Client: The target is the addiction module toxin RelE from an unclassified Acidobacteriota, possibly just one domain of it: MTYNVIVRPEAEREIQEAFDWYEEQSEGLGLDFLRAADACLSVVQRNPSAFQSVHKQVRRALLRRFPYMLFYLVKEDTIIVLACFHVKRSPADWQRRV

The starting binder is this nanobody: QVQLVESGGGVVQPGRSLRLSCAASGSMFVILEMGWYRQAPGKQRELVASIRYANGNTNYADSVKGRFTISRDNSKNTMYLQMNSLKPEDTAVYYCYALVPNLLELRDGEEYEYWGQGTQVTVSS

The predicted pose of the binder on its target:
């Protein structure tokens, strides 16, 4: 089954902010972050139900190498990415998006 | 894959203002640079303004400096072009563009260029 992916505007902004921050720390590091986020999303697409539900139907997937998580839910044939948070950021900030 | 949607074009009198918007959407992407080109009838497409996302650096064509301002709204992933003191020679189709990293070959520094459909700006004298 092929899942469609929708990334919410809030999550798009968080990914862009993290990318920009890492690029400012070291050239190329933001690209490494983006690759890790994309790889994480690919794992989610292959098995959307493999990751633990953490709030209602929202699931959490950790990125490799970077202290960030993707929060998503699955509706029919669509994966909806709600947030991309640093591991220390409060869950309350994305819980209002559901 | 990234989609760009422009809005805000129209017909205005000389000396008036318009604000163009360009919203980017897609799955997993980031923006390196966004900007505006314009093309008047019978002329080549020319750069109007650009903004580099990492540091906010802007670039403007000499013909629009001091009148046009490019900016972005991080909360909406939207880029704007504020066009003040419009002149008849500003009449053109305005195209939004974005440079986006190629996720498949990030080490090569390759970028994809994405373009909007264009929005008409007409300054009638």
């Amino acid at each position: 089954m092929t899942y469609n992916v929708i990334v919410r505007p809030e999550a798009e902004r968080e990914i862009q902010e993290a990318f920009d921050w890492y690029e400012e720390q070291s050239e190329g590091l933001g690209l490494d972050f983006l690759r890790a986020a994309d790889a994480c999303l690919s794992v989610v697409q292959r098995n959307p139900s493999a990751f633990q539900s953490v709030h209602k139907q929202v699931r959490r997937a950790l990125l490799r190498r970077f202290p960030y998580m993707l929060f998503y839910l699955v509706k029919e044939d669509t994966i909806i990415v709600l947030a991309c948070f640093h591991v220390k950021r409060s869950p309350a900030d994305w819980q209002r998006r559901v | 894959q990234v989609q760009l949607v422009e809005s805000g074009g129209g017909v205005v009198q000389p000396g008036r203002s318009l604000r163009l918007s360009c919203a980017a959407s897609g799955s997993m992407f980031v923006i390196l640079e966004m900007g505006w080109y314009r093309q008047a009838p019978g002329k080549q497409r020319e750069l109007v303004a650009s903004i580099r996302y990492a540091n906010g650096n802007t670039n403007y064509a000499d013909s629009v400096k001091g009148r046009f301002t490019i900016s972005r709204d991080n909360s909406k992933n939207t880029m704007y072009l504020q066009m003040n003191s419009l002149k008849p020679e500003d009449t053109a189709v305005y195209y939004c563009y974005a440079l986006v990293p190629n996720l498949l070959e990030l080490r090569d520094g390759e970028e994809y260029e994405y373009w909007g459909q264009g929005t008409q700006v007409t300054v009638s004298s």

Numbering is sequential along each chain, with no antibody scheme applied. How does the binder sit?

Consultant: Every structure and outcome here is a model's prediction, untested by experiment. The nanobody covers a mostly helical face with a strand at its edge. In CDR1, M28 nestles among target I15, L34, A37, D38 and L41. Binder S27 meets target V5, binder F29 meets target E12, and binder V30 and L32 share target F19. CDR2 reaches target Q16 through Y53, while L103 and L106 of CDR3 lie around target R35. This design is our initial reference, and each candidate is built on and compared with the best so far.

Client: What does M to R at position 28 do?

Consultant: Computed binding goes down. The methionine fills a largely hydrophobic patch around target I15, L34 and L41, whereas the arginine finds no lasting contact. The binder shifts, and its S27 leaves target V5. In this pose, the patch probably accommodates a charge poorly.

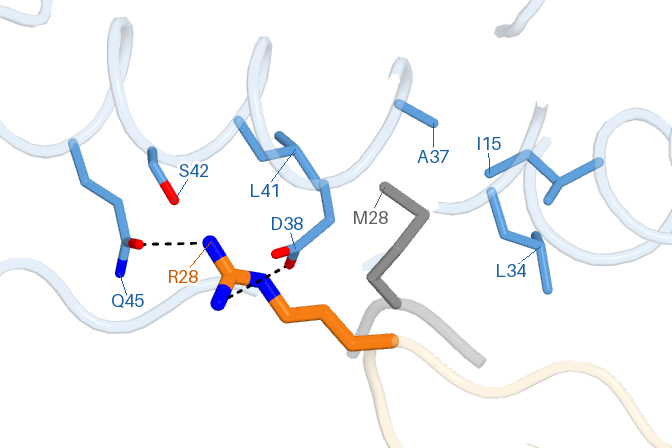
M to R at position 28 with target I15, L34, A37, D38 and L41 among the residues drawn, the old side chain in gray, the new in orange and the target in blue. These views use one predicted model apiece and draw its polar contacts as dashes; the discussion ignores those that don't recur across predictions.

Client: What about M to N at position 28, Y to T at 53 and L to D at 106, together?

Consultant: The combination is predicted to be very damaging, and no reliable pose emerges. It replaces side chains that rest against the target's hydrophobic patch, Q16 and R35, respectively, with smaller polar or charged ones. Lost packing is a plausible cause, but no single mutation can be blamed.

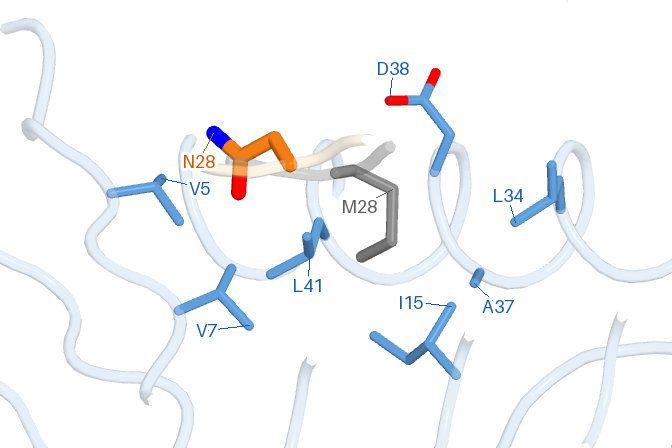
M to N at position 28, with target V5, V7, I15, L34, A37, D38 and L41.

Client: And I to T at position 31, in CDR1?

Consultant: Computed binding falls sharply, leaving the binder's placement uncertain. I31 hydrogen-bonds to target Q16 through its backbone, which threonine could also do, so the contacts don't explain this. The isoleucine may support the loop's shape.

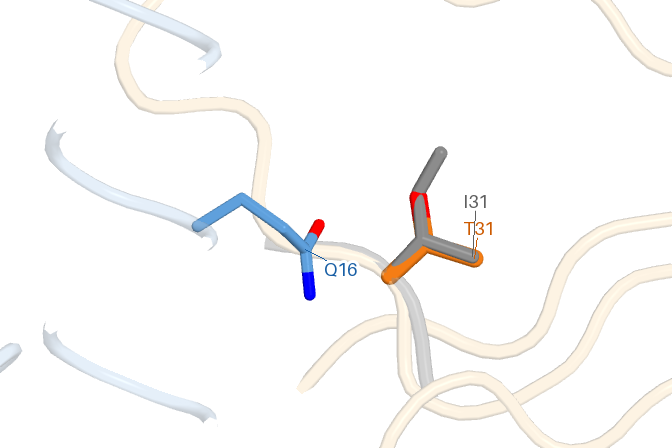
I to T at position 31, with target Q16.

Client: How does F to R at position 29 fare?

Consultant: It is predicted to destabilize the complex. The phenylalanine leans on target E12, and arginine, despite its complementary charge, forms no steady contact. Binder S27 also loses target V5, and binder M28 loses target L34 and D38, suggesting that the ring helps seat CDR1.

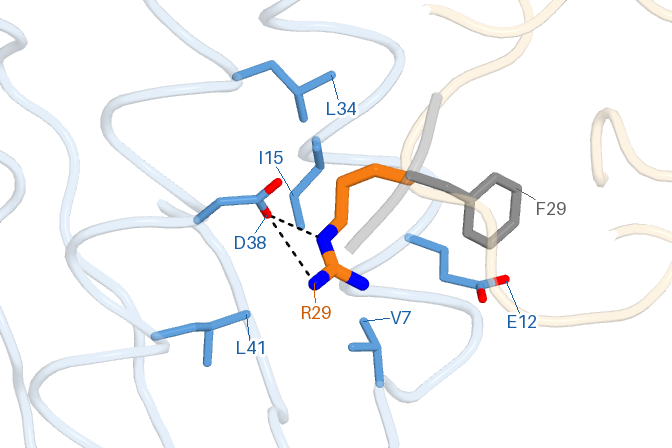
F to R at position 29, with target V7, E12, I15, L34, D38 and L41.

Client: What happens with G to N at position 26?

Consultant: The mutation is predicted to be highly damaging, and the model cannot settle on a pose. This CDR1 glycine only grazes target V7 and E12. Glycine can adopt backbone angles that strain other residues, so its value may lie in shaping the loop.

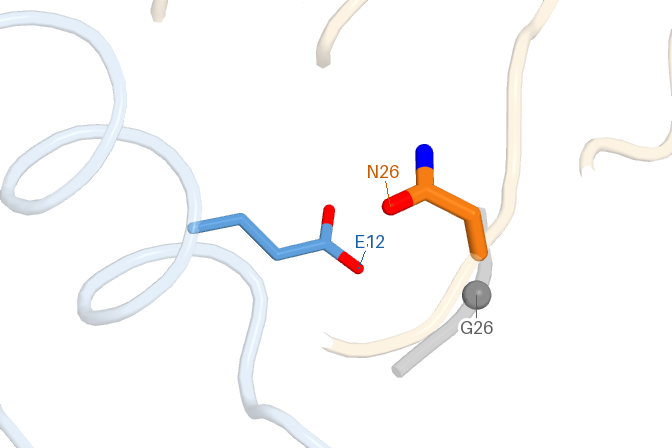
G to N at position 26, with target E12.

Client: Suppose we combine G to P at position 26, Y to K at 53 and E to L at 105?

Consultant: Computed binding drops steeply, again without a trustworthy pose. Proline restricts the CDR1 backbone, lysine replaces a ring lying against target Q16, and leucine replaces a CDR3 glutamate that just brushes target R35. Losing the glycine might be enough, but the effects cannot be separated.

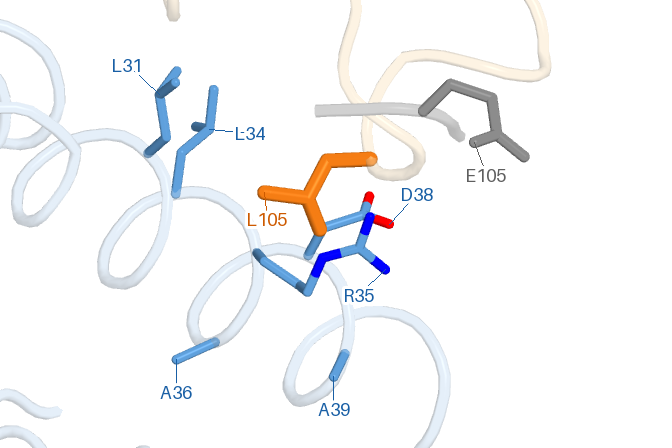
E to L at position 105, with the candidate laid onto the reference pose and target L31, L34, R35, A36, D38 and A39 drawn.

Client: What comes of S to Q at position 27?

Consultant: That is predicted to be advantageous, and it becomes the reference. Both residues touch V5 on the target's strand. Glutamine has a longer reach, but the contacts show no clear reason for the gain.

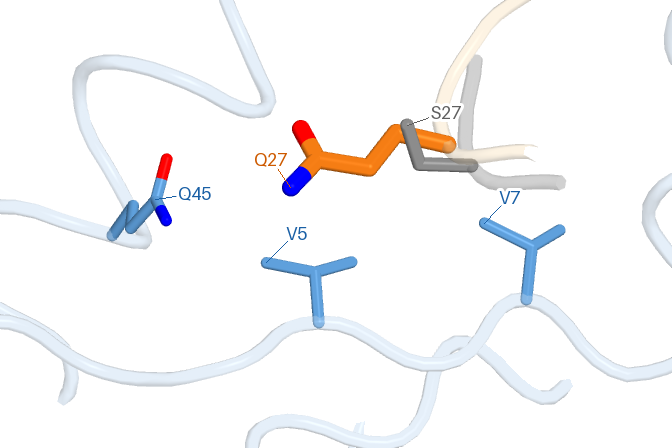
S to Q at position 27, with target V5, V7 and Q45.

Client: And P to L at position 101, in CDR3?

Consultant: Computed binding goes up, so this mutation is carried forward too. Proline touches target F19, while leucine spans F19 and L34, plausibly covering that hydrophobic surface better. The pose also changes. Binder M28 leaves target I15, L34 and A37, gaining contact with target V5 and a backbone hydrogen bond to target E12. In CDR2, A54 now reaches target E23.

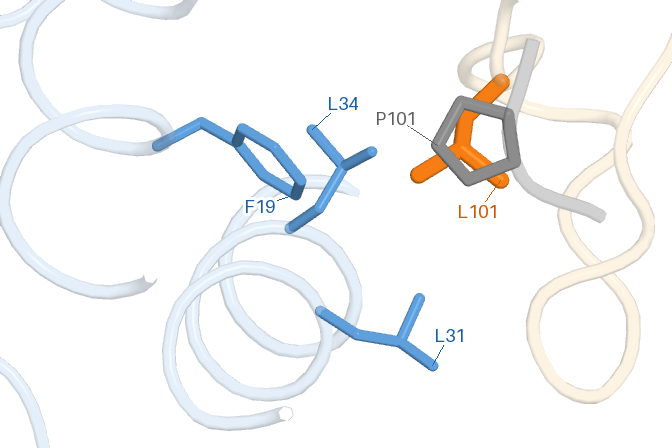
P to L at position 101, with target F19, L31 and L34.

Client: What about Y to W at position 53?

Consultant: It is predicted to be tolerated, with no real gain, so the reference stays. The tyrosine now only skims target Q16 and D20. Tryptophan's larger ring sits more fully against Q16, but a salt bridge between binder framework R72 and target D20 disappears. The two effects may cancel.

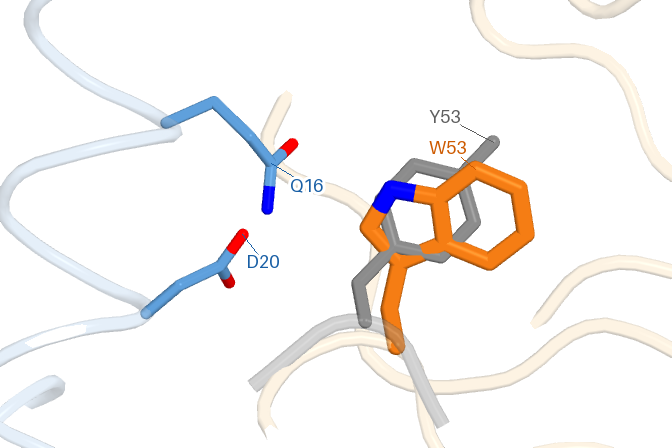
Y to W at position 53, with target Q16 and D20.

Client: What does M to R at position 28 do on the current reference?

Consultant: Here it is predicted to stabilize the complex, and it is kept. The methionine now lies against target V5 and V7. Arginine preserves those contacts and the backbone bond to target E12, and adds a hydrogen bond to the backbone of V5. Binder Q27 also gains target I6, and binder L103 gains target A37. The earlier pose change likely explains the reversal: position 28 now faces a strand that offers a polar partner.

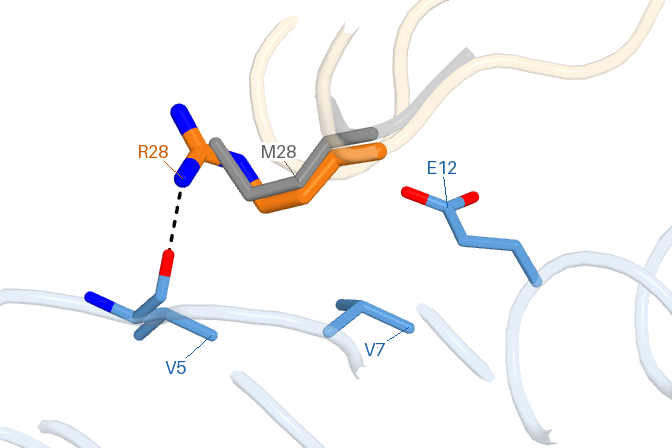
M to R at position 28, with target V5, V7 and E12.

Client: How about L to K at position 103?

Consultant: Computed binding goes down a long way. By now this leucine occupies the patch that binder M28 held at the start: target I15, L34, A37, D38 and L41. Lysine abandons it for a salt bridge with target E12, while binder R28 trades target V5 for a salt bridge with target D38. The new charge pairs apparently cannot repay the lost hydrophobic burial.

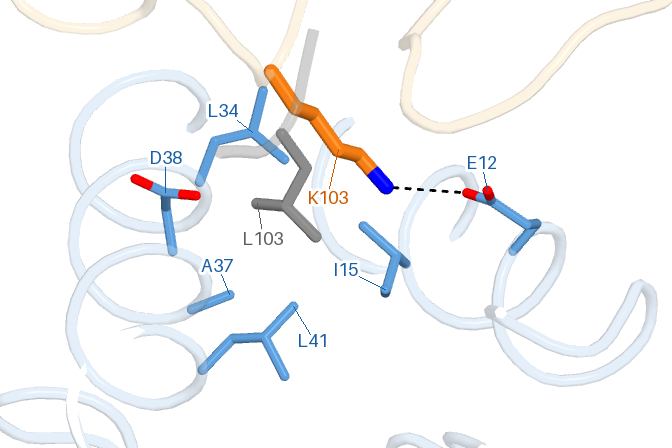
L to K at position 103, with target E12, I15, L34, A37, D38 and L41.

Client: Take G to L at position 26, F to D at 29 and L to V at 104. What is the result?

Consultant: Together they are predicted to destabilize the complex severely. Binder L26 makes fuller contact with target E12, but binder D29 puts a like charge near it. Binder L104 lies against target V5 and L41, with a backbone bond to target D38, and the shorter valine scarcely reaches them. Binder Q27 also lets go of the strand. Any of the mutations could contribute.

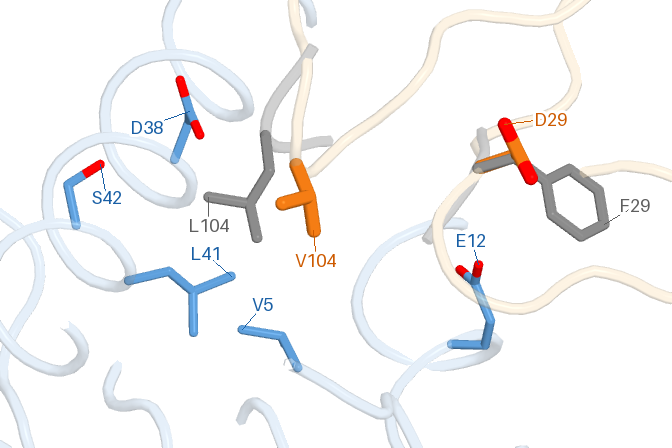
L to V at position 104 and F to D at position 29, with target V5, E12, D38, L41 and S42.

Client: And G to V at position 26 by itself?

Consultant: This is predicted to be very damaging. Valine, like glycine, hardly touches target E12, yet binder R28 loses its bond to target V5 and its contact with V7, and binder L103 loses target A37. Such indirect losses fit the idea that CDR1 needs glycine's backbone freedom here.

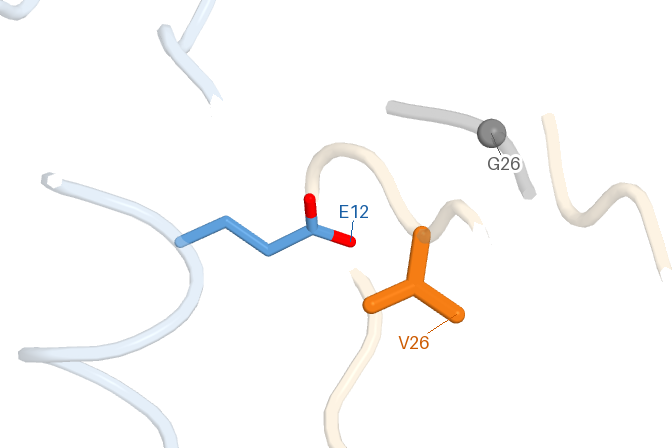
G to V at position 26, with target E12.

Client: What follows from L to T at position 101?

Consultant: There is a large fall in computed binding. Leucine bridges target F19 and L34, but the shorter, more polar threonine loses F19 and only brushes L34. Binder L103 loses L34 as well. This surface seems to need a nonpolar side chain with enough reach.

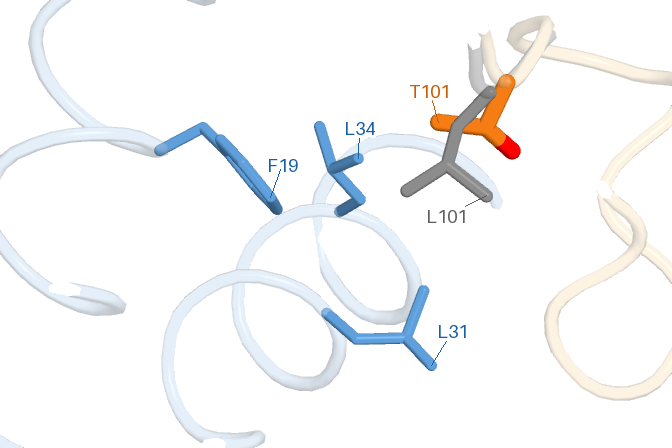
L to T at position 101, with target F19, L31 and L34.

Client: What about Q to S at position 27, L to T at 32 and N to I at 102?

Consultant: The set is predicted to be advantageous and becomes the reference. Serine gives up contact with target I6 but keeps the hydrogen bond to the backbone of target V7. Threonine still meets target F19, and position 102 has no stable contact before or after. Elsewhere, binder F29 gains a backbone bond to target E12, and binder L104 reaches target S42. The loops may sit better, though no one mutation can take the credit.

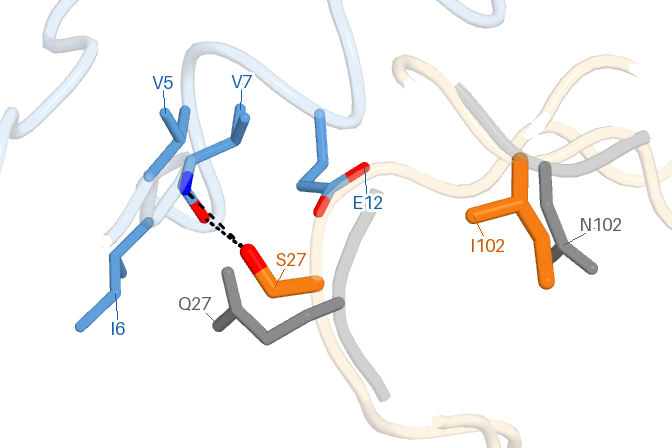
Q to S at position 27 and N to I at position 102, with target V5, I6, V7 and E12.

Client: How does R to Y at position 28 compare?

Consultant: Computed binding goes down substantially. Tyrosine lies along target V5, I6 and V7 and hydrogen-bonds to the backbone of V5 and I6. However, the backbone bonds from binder positions 28 and 29 to target E12 vanish, as does the bond from binder S27 to target V7. The rigid ring may suit the strand at the expense of the surrounding loop.

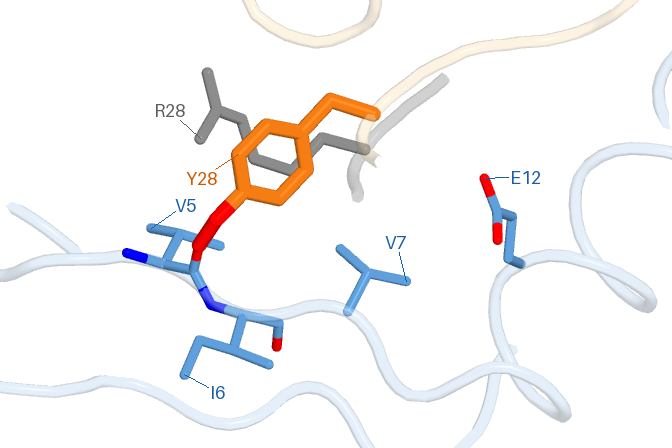
R to Y at position 28, with target V5, I6, V7 and E12.

Client: And L to F at position 104?

Consultant: The complex is predicted to be destabilized. Phenylalanine reaches toward target V7, I15, A37 and L70, but gives up leucine's contacts with target V5 and S42 and the backbone bond to D38. Binder V30 and L103 both lose target L34, and binder S27 loses its strand bond. The extra bulk probably displaces its neighbors.

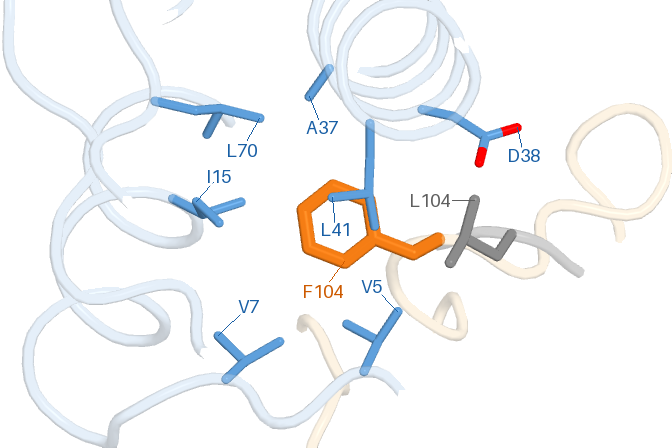
L to F at position 104, with target V5, V7, I15, A37, D38, L41 and L70.

Client: What does A to Y at position 54 do?

Consultant: Computed binding is essentially unchanged, and the reference stands. Alanine touches target E23, while tyrosine spreads across target D20, E23 and E24. These acidic side chains probably prefer water, so covering them earns little.

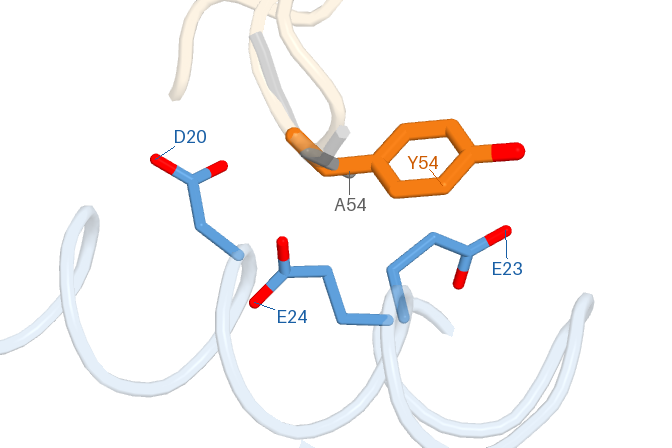
A to Y at position 54, with target D20, E23 and E24.

Client: What about L to V at position 101, L to G at 104 and D to R at 108?

Consultant: That candidate is predicted to be strongly damaging. Valine keeps target L34 but exchanges target F19 for L31. Glycine retains the backbone bond to target D38 while losing V5, L41 and S42. Arginine lacks even the aspartate's faint contact with target R35, and CDR1 loses hydrogen bonds to target V5, V7 and E12. Trimming the leucines is a likely cause, though it isn't isolated.

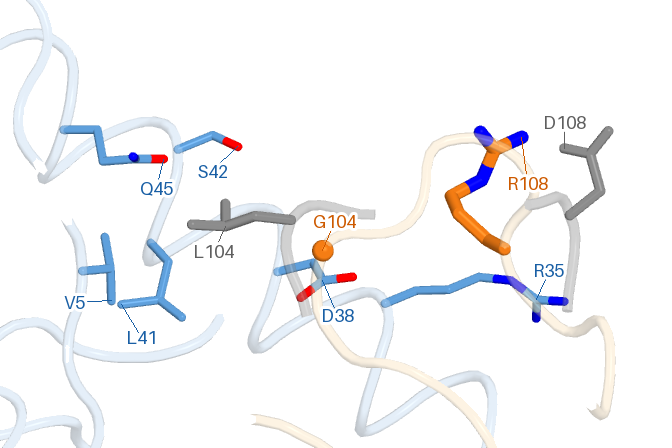
L to G at position 104 and D to R at position 108, with target V5, R35, D38, L41, S42 and Q45.

Client: Which design is best overall?

Consultant: The current reference, whose computed binding is far above the start's, with a confidently modelled interface. It carries M to R at position 28, L to T at 32, P to L at 101 and N to I at 102, with position 27 back to serine. Its sequence is: QVQLVESGGGVVQPGRSLRLSCAASGSRFVITEMGWYRQAPGKQRELVASIRYANGNTNYADSVKGRFTISRDNSKNTMYLQMNSLKPEDTAVYYCYALVLILLELRDGEEYEYWGQGTQVTVSS

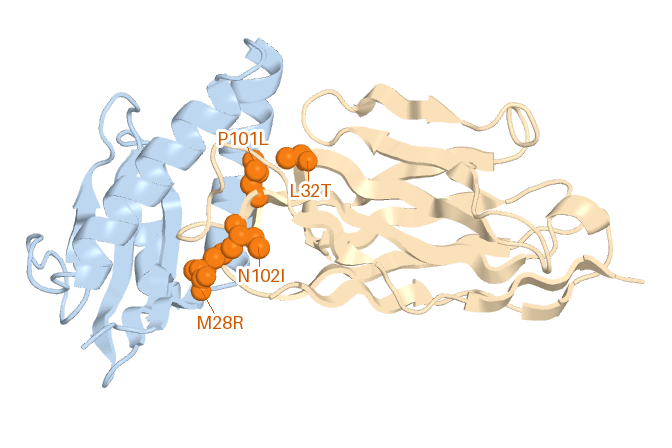
The whole final complex, with the target pale blue, the binder pale orange and the side chains that differ from the start as orange spheres.

Client: So what does this target want from a binder?

Consultant: The predictions favor well-fitted nonpolar side chains on its helices. That means leucine at binder 101 across target F19 and L34, at 103 on the patch around target A37 and L41, and at 104 by target V5, L41 and S42. Binder V30, T32 and L106 extend this cover.

They also favor hydrogen bonds around it. Binder S27 and R28 engage the backbone of the target's strand, with arginine helping only in the shifted pose, and the binder backbone at 28, 29 and 31 bonds to target E12 and Q16. Framework R72 pairs with target D20, while larger rings at binder 53 and 54 bring no predicted gain.

They argue against replacing binder G26 or I31, putting a charge at 29 or 103, shortening 101, or enlarging 104. A new contact seems worthwhile only when the neighboring ones survive.